The target is a DUF1330 domain-containing protein from Pseudomonas.

Target sequence: MGCAYVVGHFSVKDERKWEAYRAQVPATIDAFGGMIVFRGEKVRDLAGGCSEEGVVVIKFPDIEALNNWNASAMYQALIPLRQEASVMTLTAYQE

Starting nanobody, numbered sequentially along the chain: DVQLQASGGGSVQAGGSLRLSCVASQNIDRFDFMGWYRQVPGSQRERVALINIYSSDLAGSVEGRFTISRDNAKNSIYLQMNNLKPEDSAVYYCRAVSYGDYWGQGTQVTVSS

In silico complex, binder last:
């Protein structure tokens, strides 16, 4: 099957904690063959609504790699920091 | 386009030291992380050290002997290698990651017993 993706929508609550989180996450993704492929700021809603201000898109080679990343000790260890730093929704998609 | 220039390899006797340098063609603050990897012929590249703006991480086999550092003003990272062992002999590669995966040319490190 095709690649898998995580789409994250977020708003920052604590800028220093956010910097610490976002600096450490890319290496956890890389350990499972993934890469951040897009980061953006919301400009406006074209249809429907998303309350969050930022977006990140992460690509993985397949859904198994995505699932292993999400369940990994190295990423899980960052979740308390993520929750203190931001309001975030992470959704997995498969091609 | 991102270019990485690695240097500082050479031959030393066991117990010696070398300092590797990697100069990026762009401001290194733009990368999610950079690092050093090494490879012996017939094996996969193995991670030696990673560094980002927040922290650094060293492979267990080199912890206590190697140090990774960055100098943003010179767009560079460094690998200080102390107490070198024959098993550290390899081609060392600099890597940078941000929306793309960028590798420098290797620099040979040879440690004689």

All structures here, and all judgments of whether binding rises, falls or holds, are computed rather than measured.

## D32Y

The binder's D32, in CDR1, rests against target P26 and forms a salt bridge with target R39. Does D32Y make the binder stick better?

Prediction: No, it makes binding far worse. The variant has no reliable bound position, plausibly because tyrosine cannot supply the negative charge that pairs with R39. The starting design remains the best so far.

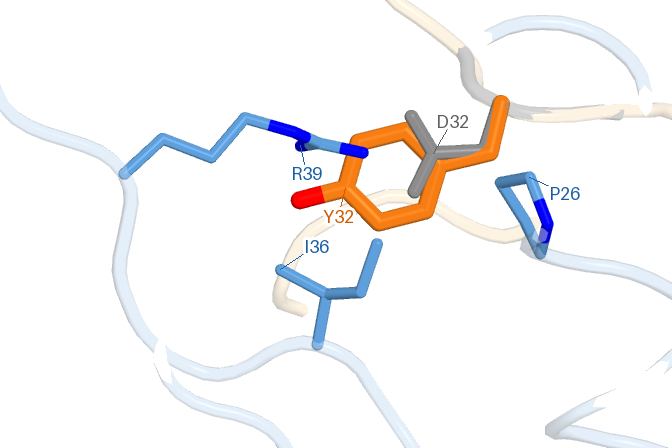
D32Y laid onto the starting pose, with the old side chain gray, the new one orange, and target P26, I36 and R39 blue. Here and below, any dashes link polar atoms that lie close in one sampled model; only those that persist from model to model count as bonds in the text.

## F33Y

Next in CDR1, F33 lies against target helix residues P26, A27 and D30. What happens to binding in the F33Y variant?

Prediction: It likely drops sharply. No convincing complex emerges, so F33 stays. Tyrosine adds only a hydroxyl, which suggests little tolerance for extra length or polarity at the ring's tip.

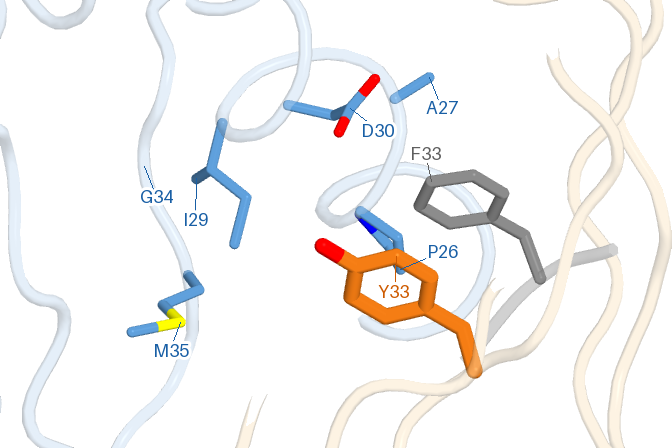
F33Y beside target P26, A27, I29, D30, G34 and M35.

## F33A

F33A removes the ring that meets target P26, A27 and D30. Does this strengthen, weaken or preserve binding?

Prediction: Weakens it greatly, by this estimate. The binder's placement becomes uncertain, and the mutation is dropped. A methyl group probably covers too little of the helix.

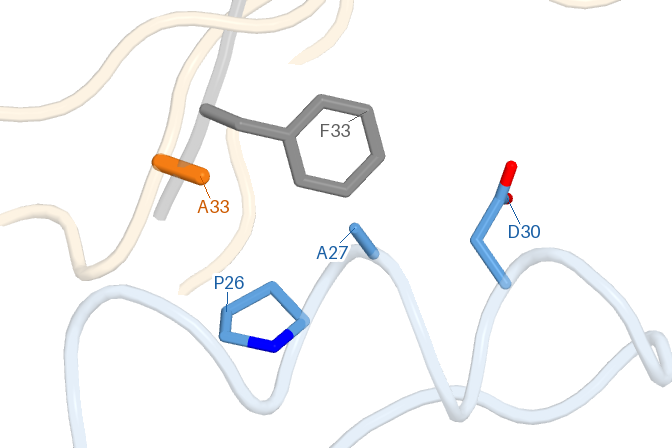
F33A with target P26, A27 and D30.

## V97F

In the binder's CDR3, V97 only grazes target M35. How does V97F change binding?

Prediction: It erodes binding severely. With no dependable pose to inspect, the cause is unclear, though a bulky ring may crowd the interface or distort the loop. V97 is kept.

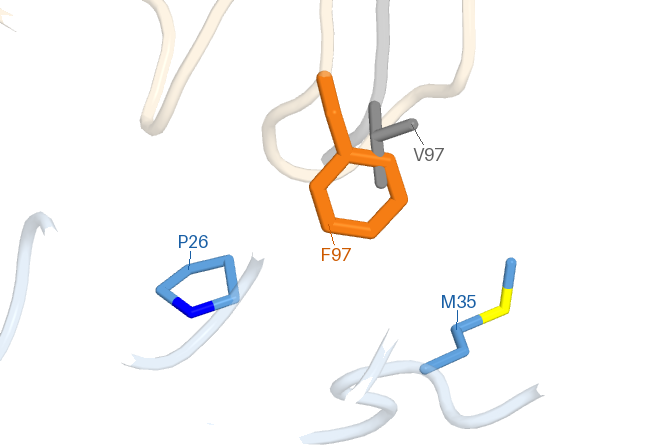
V97F near target P26 and M35.

## F33V and I53F

Binder F33 touches target P26, A27 and D30, while I53 in CDR2 touches target A23. Following F33V and I53F, how does the binder compare with the best design so far?

Prediction: It binds far worse. The variant finds no clear position and is set aside. The mutations are not separated here, but the earlier losses at position 33 make F33V the likelier cause.

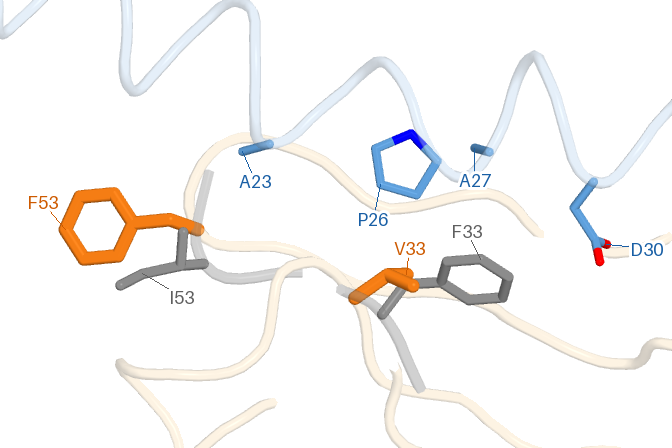
F33V and I53F with target A23, P26, A27 and D30.

## R95E

R95, in CDR3, makes a salt bridge with target D30. Does R95E help the binder hold the target?

Prediction: No, binding becomes much weaker. The complex cannot be modelled with confidence, and R95 stays. Reversing the charge probably turns attraction to D30 into repulsion.

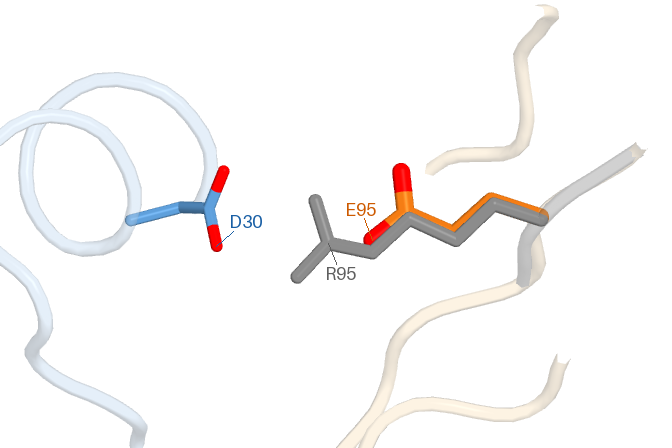
R95E laid onto the starting pose beside target D30.

## G100V

G100, also in CDR3, just brushes target M35. What happens to binding in the G100V variant?

Prediction: It likely stays about the same. Valine makes similarly faint contact with M35, so it seems to fit without adding useful packing. The mutation is not carried forward.

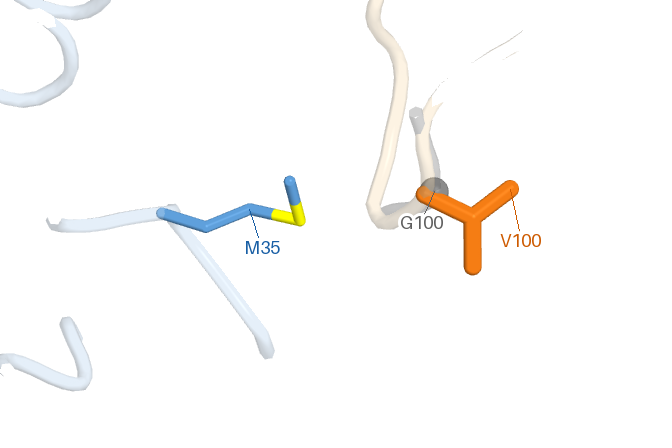
G100V next to target M35.

## Y99W

Y99 in CDR3 lies along target strand residues I36, V37, F38 and R39, and hydrogen-bonds to R39. Would you expect Y99W to strengthen, weaken or preserve binding?

Prediction: Weakens it severely, by this estimate. No trustworthy pose remains, so Y99 is retained. Tryptophan is still aromatic, but its broader ring may fit the strand poorly, and it lacks tyrosine's hydroxyl.

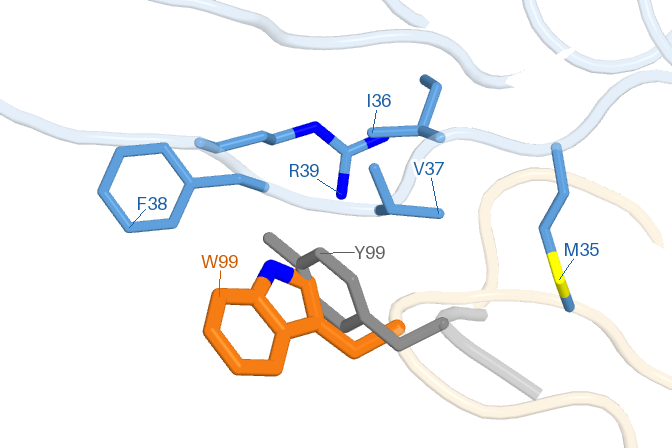
Y99W along target M35 through R39.

## D32G and Y99E

Binder D32 and Y99 both engage target R39, with D32 also touching P26 and Y99 covering the strand. How do D32G and Y99E together change binding?

Prediction: They erode it heavily. The variant has no settled placement and is discarded. Either mutation could be responsible, and the new glutamate apparently cannot make up for losing both an aspartate and an aromatic ring.

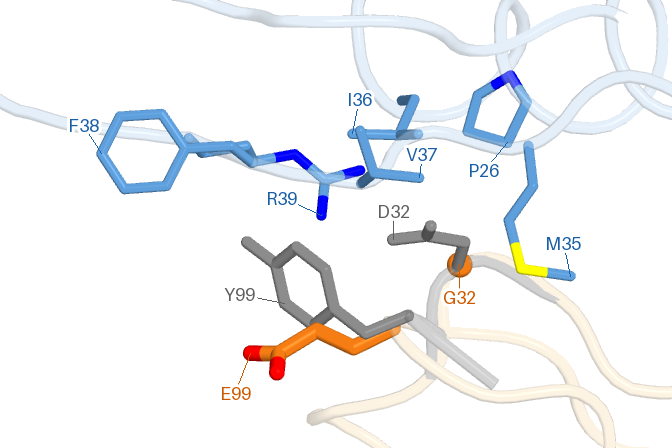
D32G and Y99E laid onto the starting pose, with target P26 and M35 through R39.

## S55A and S98D

Neither S55 in CDR2 nor S98 in CDR3 touches the target consistently. After S55A and S98D, how does the binder compare with the best design so far?

Prediction: It binds much worse. No credible complex forms in the model, and both serines stay. Direct contacts do not explain this loss; altered loop shape or the added negative charge might.

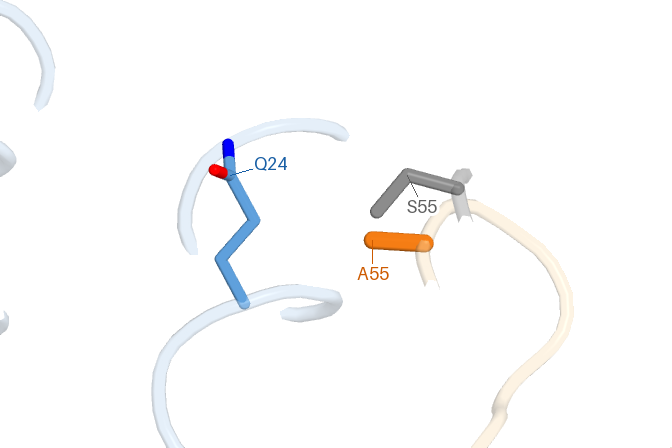
S55A with target Q24.

## Y99F and G100L

Binder Y99 covers the target strand and hydrogen-bonds to R39, while G100 skims target M35. Do Y99F and G100L make the binder stick better?

Prediction: No, they make binding far worse. The bound arrangement is uncertain, and neither is adopted. Removing the hydroxyl may cost the bond to R39, but leucine could also be too large where valine is tolerated.

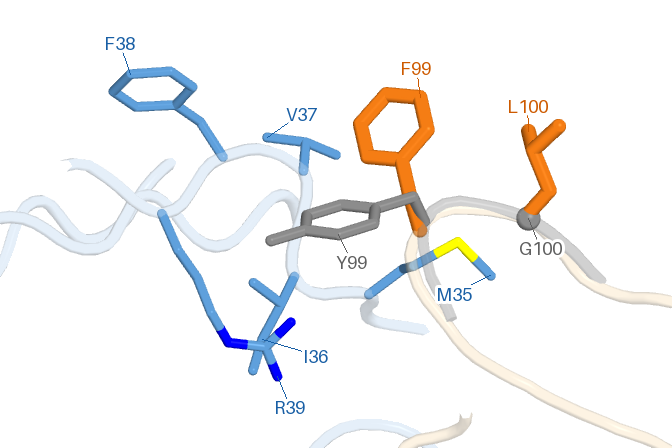
Y99F and G100L laid onto the starting pose along target M35 through R39.

## L50M and I53F

In CDR2, L50 scarcely reaches target A27, and I53 sits against target A23. What happens to binding with L50M and I53F?

Prediction: It likely goes up, and this variant becomes the best design so far. M50 now packs against A27, and F53 keeps the contact with A23. Elsewhere, binder V97 and D101 settle against target M35, while F33 loses its contact with A27. Flexible methionine and a broad ring may fit the small helix alanines more closely, though neither mutation can be credited alone.

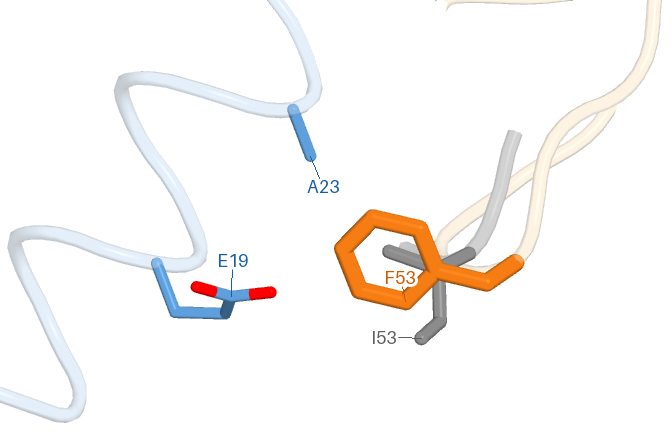
I53F beside target E19 and A23.

## F53W

The binder's new F53 rests on target A23. Does F53W strengthen, weaken or preserve binding?

Prediction: Strengthens, by this estimate. W53 keeps A23, extends across target E19 and R22, and hydrogen-bonds to E19. The gain probably comes from the larger ring and its NH donor, which phenylalanine lacks. The best design so far now carries M50 and W53.

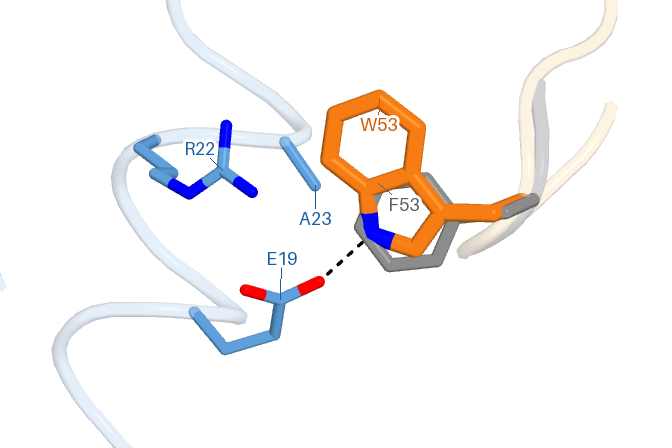
F53W with target E19, R22 and A23.

## R95H

Binder R95 still pairs with target D30. How does R95H change binding?

Prediction: It erodes binding sharply. The variant cannot be placed reliably, so arginine stays. Histidine is shorter and mostly uncharged at neutral pH, which suggests, together with R95E, that D30 needs a positive partner with enough reach.

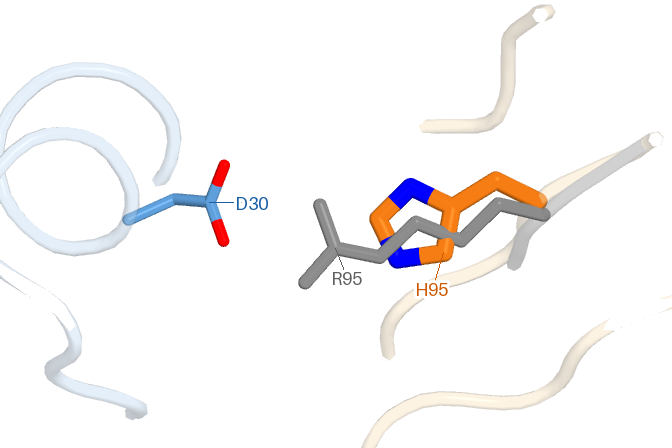
R95H laid onto the earlier design's pose beside target D30.

## D32S and D101N

Binder D32 touches target P26 and pairs with R39, while D101 in CDR3 leans on target M35. Following D32S and D101N, how does the binder compare with the best design so far?

Prediction: It binds far worse. There is no well-defined complex, and both aspartates are kept. Losing the R39 salt bridge would fit the other variants at position 32, although D101N may contribute.

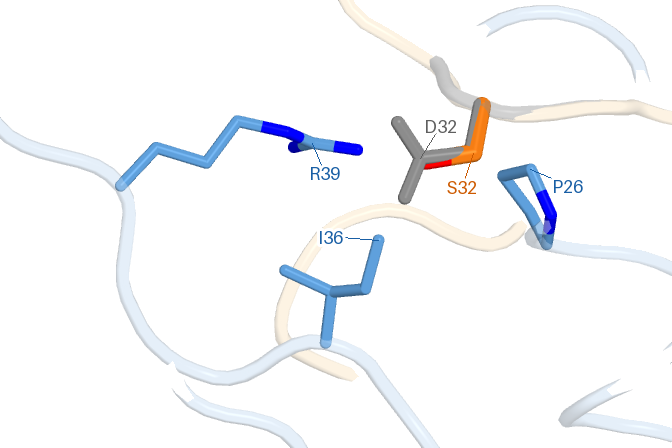
D32S laid onto the earlier design's pose near target P26, I36 and R39.

## Y54A

Y54 in CDR2 spans target helix residues A20, A23 and Q24. Does Y54A improve the binder's grip?

Prediction: No, it makes binding worse, though less drastically than the other losses. Alanine keeps only a glancing contact with A23, so lost packing along the helix is the likely reason. Y54 stays.

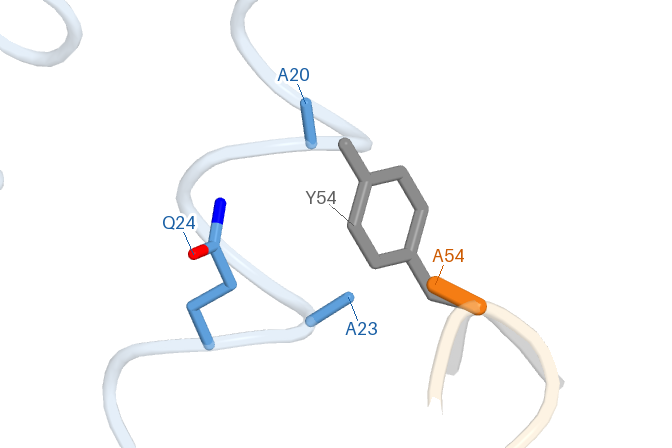
Y54A with target A20, A23 and Q24.

## What the predictions favor

The best design overall carries L50M and I53W relative to the start, and is predicted to bind far better, with a confidently modelled interface.

Final sequence: DVQLQASGGGSVQAGGSLRLSCVASQNIDRFDFMGWYRQVPGSQRERVAMINWYSSDLAGSVEGRFTISRDNAKNSIYLQMNNLKPEDSAVYYCRAVSYGDYWGQGTQVTVSS

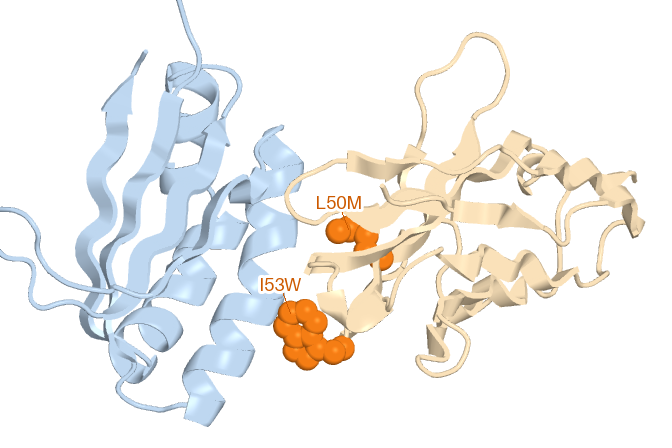
The final complex, with the target pale blue, the binder pale orange, and the side chains changed by L50M and I53W as orange spheres.

The predictions favor a binder that covers both the target's helix and its strand, with a charge pair on each: R95 opposite target D30, and D32 opposite target R39.

Along the helix, they favor aromatic binder side chains: phenylalanine at 33 against target P26 and D30, tryptophan at 53 across E19, R22 and A23, and tyrosine at 54 across A20, A23 and Q24. Binder M50 reaches target A27, though its separate benefit is untested. Binder N52, never varied, hydrogen-bonds to the backbone of target A23. On the strand, the preference is for tyrosine at 99 over target I36 through R39, with binder V97 and D101 against target M35.

The predictions argue against removing either salt bridge, trimming the rings at 33 or 54, or enlarging V97 to phenylalanine. Aromatic residues are not interchangeable at 33 or 99, and even the serines at 55 and 98, which make no steady contact, can be costly to change together.